# Mutating a minibinder along a strand edge of a Pseudomonas ACT domain protein

The site on this CASTOR ACT domain-containing protein from Pseudomonas posed a mixed chemical problem. An exposed strand offered backbone hydrogen bonds, but its side chains alternated between hydrophobic and polar, and beside it lay a short helix and a loop carrying an acidic residue. A binder had to cover the greasy parts without stranding polar groups. Nothing was tested at the bench: all structures and binding effects here are model predictions.

Target sequence: MGMVNFELMFRVHASAYSIYKLKGVPEAACLSMGADFLSLSIALNETTLICTSNIQIAGCVVEQASLAWRCLEVISDHPADVVGLIAFVSNTLAGAGISMLTISSFAGDYFFVKDESLDHAITVLGAAGNIFTSITEPQGGAE

Starting binder, 67 residues: NEPFEEFEEMIEEKMESVEEQFESGSPDFFLSLNIMPSKLPQSPEMQKRMTEALEKLLDLIRKYLDQ

At the start, binder L31, L33 and I35 paired through their backbones with target I42, L40 and L38. The following loop reached target A35 and E73, and the binder's second helix lay across target V25, A28 and S32. Below, residues belong to the binder unless labelled as the target's.

## Trial 1: F30H/L31P/E55D

F30H/L31P/E55D lowered predicted affinity relative to the starting design. On the strand, H30 shifted from target S41 to A43, while neighbouring F29 left target I42 and L44. P31 kept a backbone hydrogen bond to target I42, though proline generally suits strands poorly. Helical D55 still touched target A28.

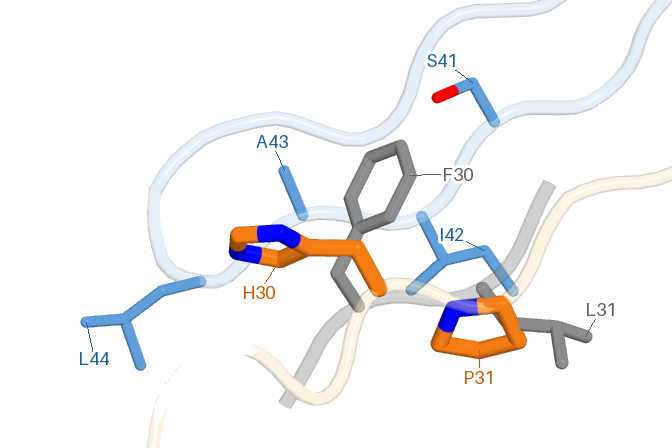
L31P and F30H beside target S41, I42, A43 and L44, with old side chains gray, new ones orange and target residues blue. Throughout, dashed lines are the polar contacts of just the one model drawn; the discussion ignores those that don't recur across predictions.

## Trial 2: M36L/S38L/L58H

With M36L/S38L/L58H, computed binding went down sharply. In the loop, L36 added target Y110, but L38 lost the backbone hydrogen bond to target A35. Helical L58 had covered target V25 and A28; the more polar histidine reached only V25. Both losses may have mattered.

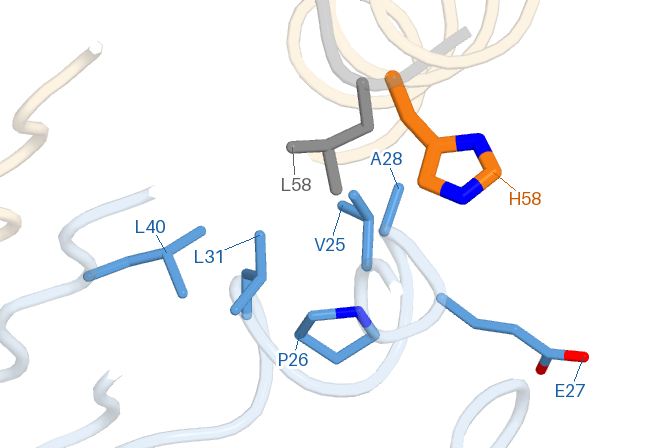
L58H with target V25, A28 and L31.

## Trial 3: F29V/K39L/L65F

Predicted affinity was lower for F29V/K39L/L65F. The smaller V29 only grazed target I42 and L44, and L39 could not form lysine's salt bridge to target E73. Near the helix end, F65 gained target V25, I42 and L44, apparently too little compensation.

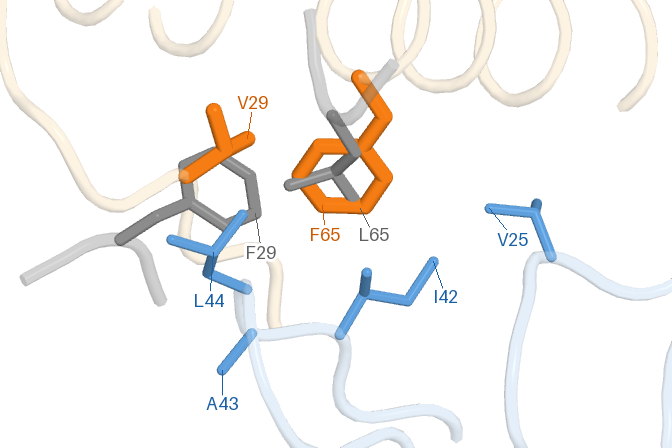
L65F and F29V around target V25, I42 and L44.

## Trial 4: F30L/M36V/K63R

F30L/M36V/K63R left computed binding about unchanged, so the starting design remained the running best. L30 traded target S41 for packing and a backbone hydrogen bond with target I42, which F29 vacated. V36 moved from target F37 to D36. Position 63 stayed off the interface.

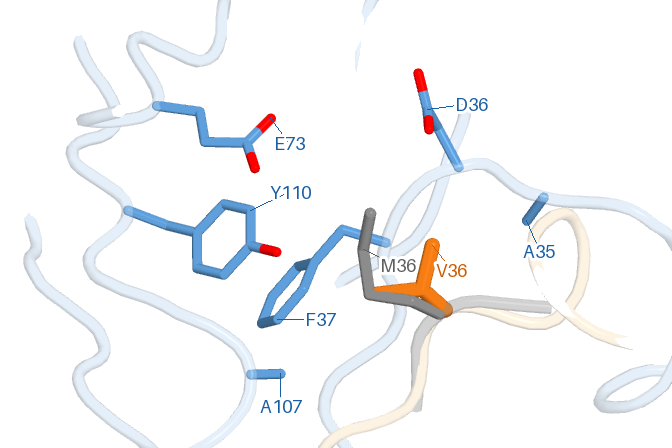
M36V near target D36 and F37.

## Trial 5: L31Q/S38A/L58V

Computed binding went down with L31Q/S38A/L58V. Q31 and A38 preserved their backbone hydrogen bonds, and V58 still touched target V25 and A28. The cost may have been indirect, since F29 lost target L44, T51 lost target A28, and R62 switched from the backbone of target P26 to G59.

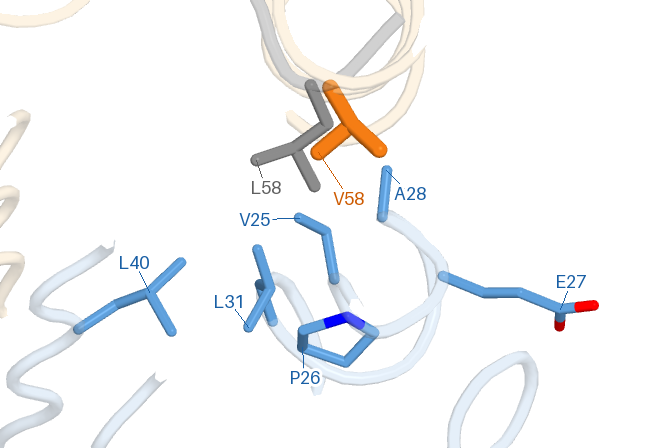
L58V facing target V25 and A28.

## Trial 6: L54E/E55R/R62E

The helix mutations L54E/E55R/R62E gave lower predicted affinity. E54 hydrogen-bonded to target S32 but put a charge against hydrophobic target L31. R55 scarcely reached target A28. Unlike arginine, E62 could not donate hydrogen bonds to the backbone of target V25 and P26, a plausible penalty.

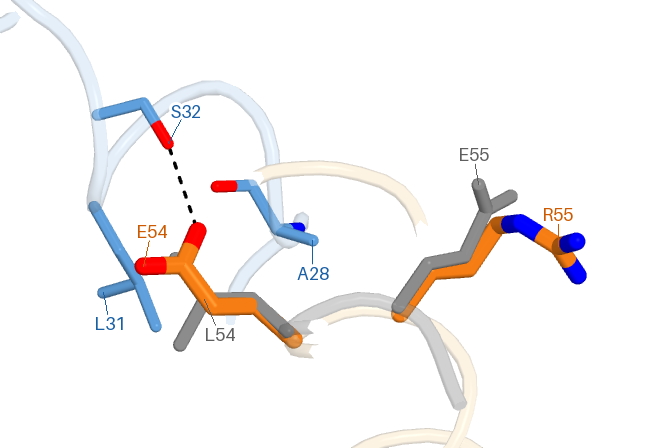
L54E and E55R opposite target A28, L31 and S32.

## Trial 7: S32F/S38F/E55R

For S32F/S38F/E55R, computed binding went down. On the strand, F32 packed against target S41 and I103, where serine had made little contact. However, F38 rested on target D36 and lost the backbone hydrogen bond to A35, and R55 again drew back from target A28. The added aromatic surface seemingly did not repay these losses.

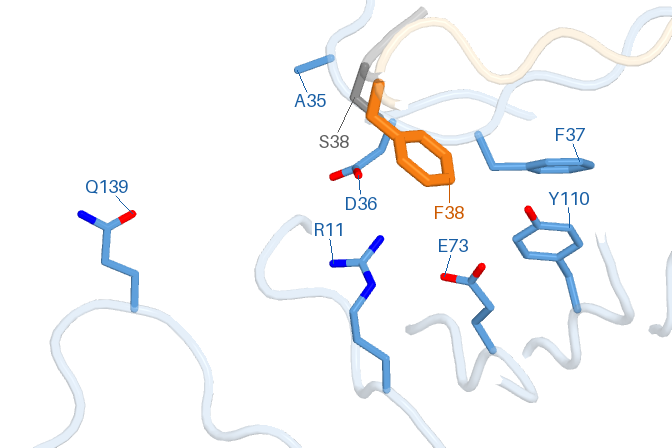
S38F near target A35, D36 and F37.

## Trial 8: F29A/F30H/L58A

Predicted affinity was lower after F29A/F30H/L58A. H30 hydrogen-bonded to target S41, but A29 hardly touched target I42 and L44, and A58 no longer covered target V25 and A28. Stripping hydrophobic bulk from both patches was the likely cost.

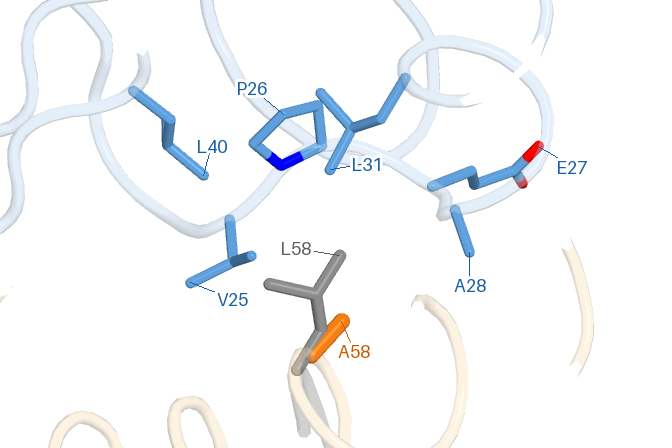
L58A across from target V25, P26 and A28.

## Trial 9: P27K/F29L/L54I

P27K/F29L/L54I made little difference to predicted affinity and was not kept. K27, in the loop before the strand, found no lasting contact. L29 held target I42, while D28 and F30 took over target L44. I54 extended from target S32 to A28 and L31. The hydrophobic surfaces thus stayed covered.

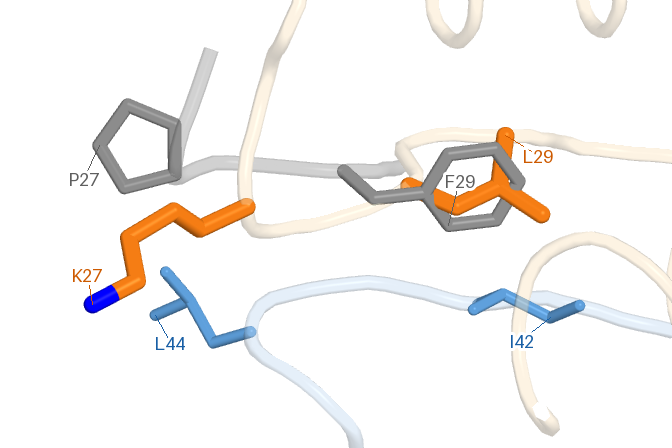
F29L and P27K with target I42 and L44.

## Trial 10: F30Y/L33M/E55W

Computed binding held level with F30Y/L33M/E55W, and the running best stood. Y30 lay on target S41 as phenylalanine had. M33 added packing to its backbone bond with target L40. W55 only brushed target A28, suggesting that this contact was dispensable.

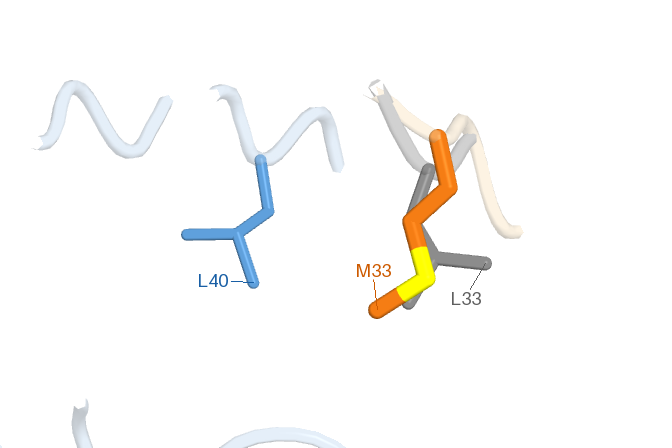
L33M beside target L40.

## Trial 11: P27F/M36K/I61Y

P27F/M36K/I61Y made predicted affinity much lower. K36 left target F37 and formed a salt bridge with target E73, which K39 lost. It also sat close to positively charged target R11, a probable source of repulsion. F27 remained peripheral, and the bulkier Y61 kept target I42 while F29 lost it.

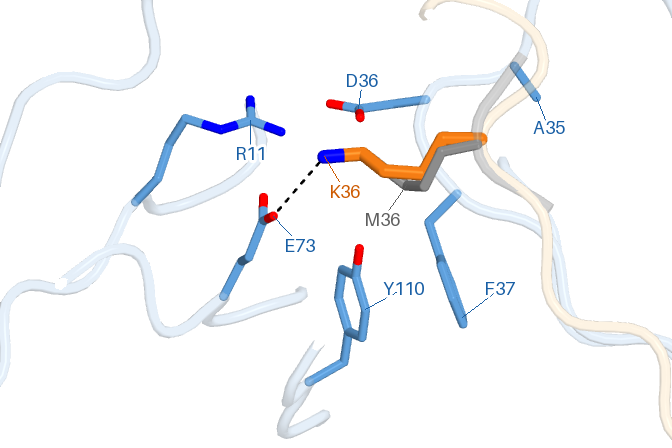
M36K among target R11, D36, F37 and E73.

## Trial 12: P3A/M36V/S38G

With P3A/M36V/S38G, computed binding went up, and this became the running best. A3, in the first helix, was away from the target. V36 now touched target D36 as well as F37, and G38 kept the backbone bond to target A35, although K39 lost its salt bridge. Glycine may have eased the loop's geometry, but no mutation was tested alone.

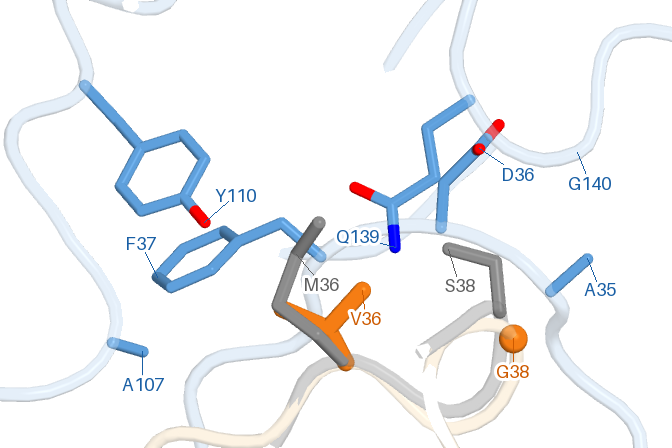
M36V and S38G along target A35, D36 and F37.

## Trial 13: F30L/Q47L/I61V

Against the new running best, F30L/Q47L/I61V gave similar predicted affinity and was set aside. L30 gave up target S41, helical L47 gained target S32 and M33, and V61 retained target I42. Small packing changes may have cancelled out.

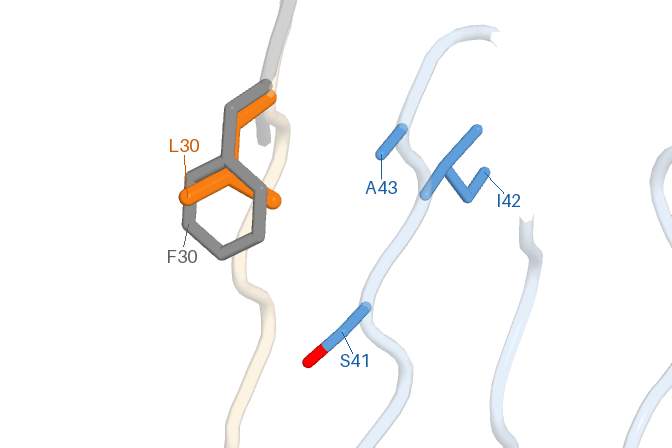
F30L near target S41, I42 and A43.

## Trial 14: P27F/G38I/T51Q

Computed binding went down for P27F/G38I/T51Q. I38 kept its backbone bond and added packing on target A35, D36 and Q139, but adjacent P37 lost target G34, perhaps through crowding. Helical Q51 lacked threonine's hydrogen bond to target S32. F27 again only skimmed target L44.

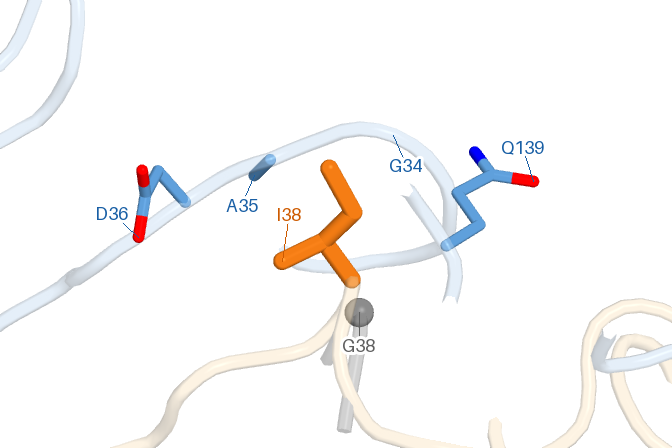
G38I with target G34, A35, D36 and Q139.

## Trial 15: L31M/L33I/R62H

L31M/L33I/R62H resulted in lower predicted affinity. M31 and I33 kept the strand pairing and added packing on target I42 and L40. The shorter H62, however, lost arginine's hold on the target V25–P26 loop. Together with trial 6, this suggested a need for a long hydrogen-bond donor there.

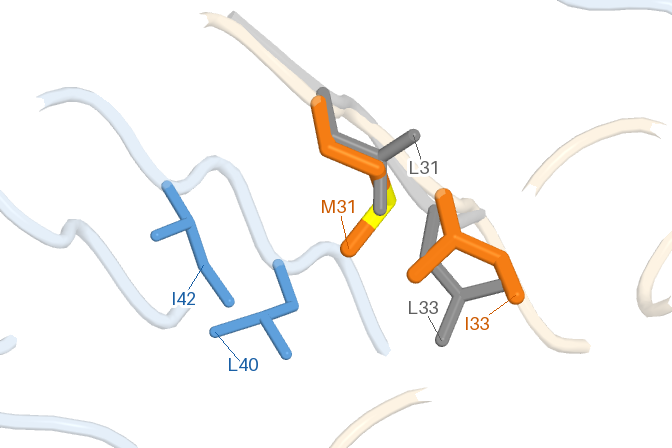
L31M and L33I against target L40 and I42.

## Trial 16: F4M/S32Q/K39R

Predicted affinity was higher with F4M/S32Q/K39R, which became the running best. Position 4 stayed off the interface. Where serine had fallen short, Q32 hydrogen-bonded to target S39, S41 and the L40 backbone. R39 restored the salt bridge to target E73, bonded to the A107 backbone and packed on A142. Both new side chains plausibly helped by reaching polar partners.

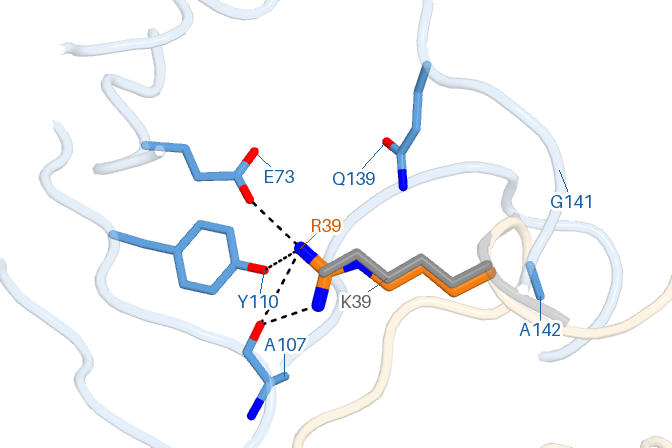
K39R with target E73, A107 and A142.

## Trial 17: F29N/P41L/E55L

F29N/P41L/E55L sent computed binding down. Polar N29 abandoned the packing on target I42 and L44, a likely cost even though F30 and L31 moved in. L41, in the loop, only grazed target S32. L55 still touched target A28 but lost glutamate's hydrogen bond to its backbone.

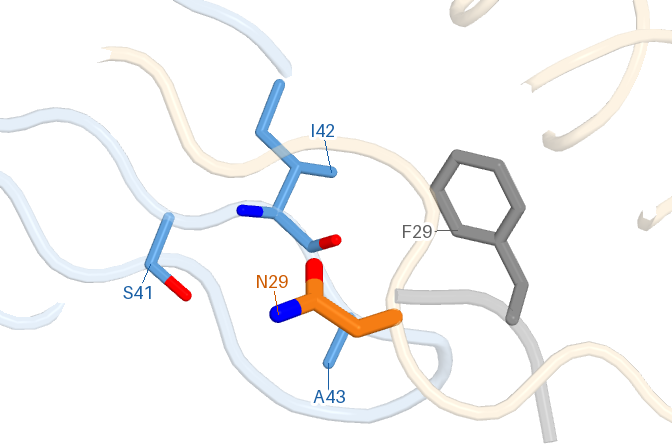
F29N near target S41, I42 and A43, with the old binder laid onto the new pose.

## Trial 18: N34L/I35L/T51L

Predicted affinity was lower for N34L/I35L/T51L. L35 paired with target L38 as before. L34 and L51 replaced hydrogen bonds to target S39 and S32 with packing, and Q32 lost its bonds to target S39 and L40. These target serines appeared to favor polar partners.

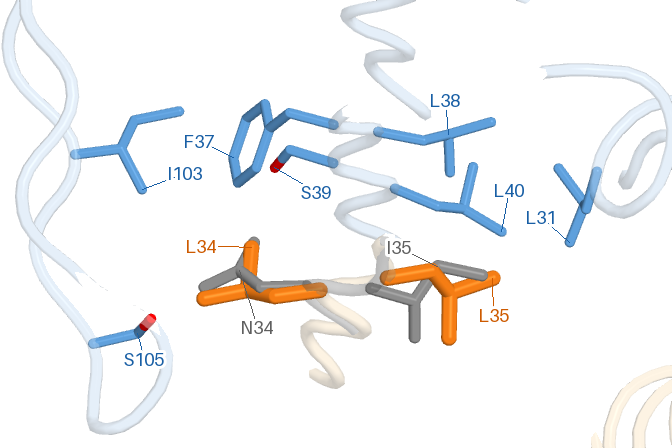
N34L and I35L along target F37, L38, S39 and I103.

## Trial 19: A3F/F30K/L33M

After A3F/F30K/L33M, computed binding went down. F3 stayed clear of the target, and M33 kept its backbone bond to target L40. K30 lost the ring's packing on target S41, Q32 lost target L40, and V36 lost target F37. The contacts did not single out a cause.

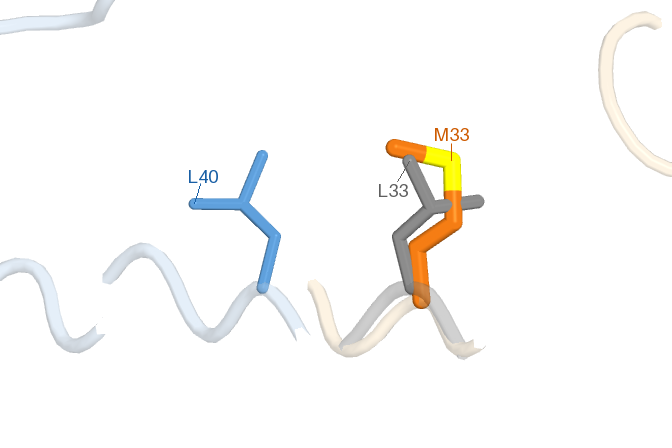
L33M next to target L40.

## The final design

The best design came from trial 16 and carried P3A/F4M/S32Q/M36V/S38G/K39R. Its predicted affinity was higher than the starting design's, and its interface was modelled with confidence.

Final binder: NEAMEEFEEMIEEKMESVEEQFESGSPDFFLQLNIVPGRLPQSPEMQKRMTEALEKLLDLIRKYLDQ

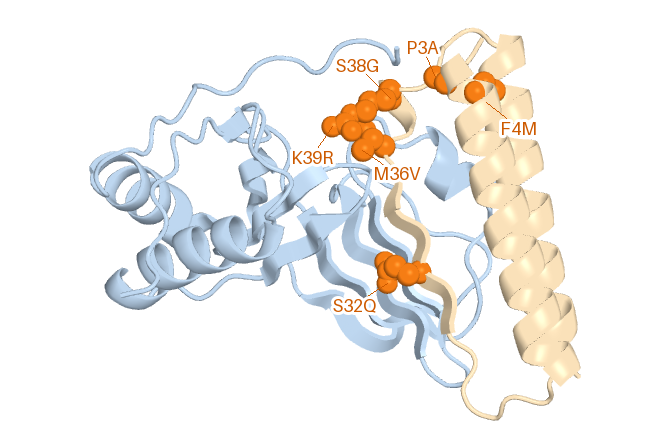
The final complex, with the target pale blue, the binder pale orange and side chains that differ from the start as orange spheres.

## What this target wants from a binder

The predictions favored a strand paired through positions 31, 33 and 35, with polar Q32 and N34 meeting target S39 and S41. They favored a sizeable hydrophobe at 29 over target I42 and L44, and leucine at 58 over target V25 and A28. On the helix, T51 supplied a hydrogen bond to target S32, and R62 reached the target P26 backbone. The loop did best with valine at 36, glycine at 38 and arginine at 39 facing target E73.

Designs fared worse with small or polar residues at 29, replacements for L58, T51 or R62, bulk at 38, or lysine at 36 near target R11. Because mutations always came in groups, these preferences remain inferences. Extra hydrophobic contact was not enough when hydrogen bonds were lost alongside it.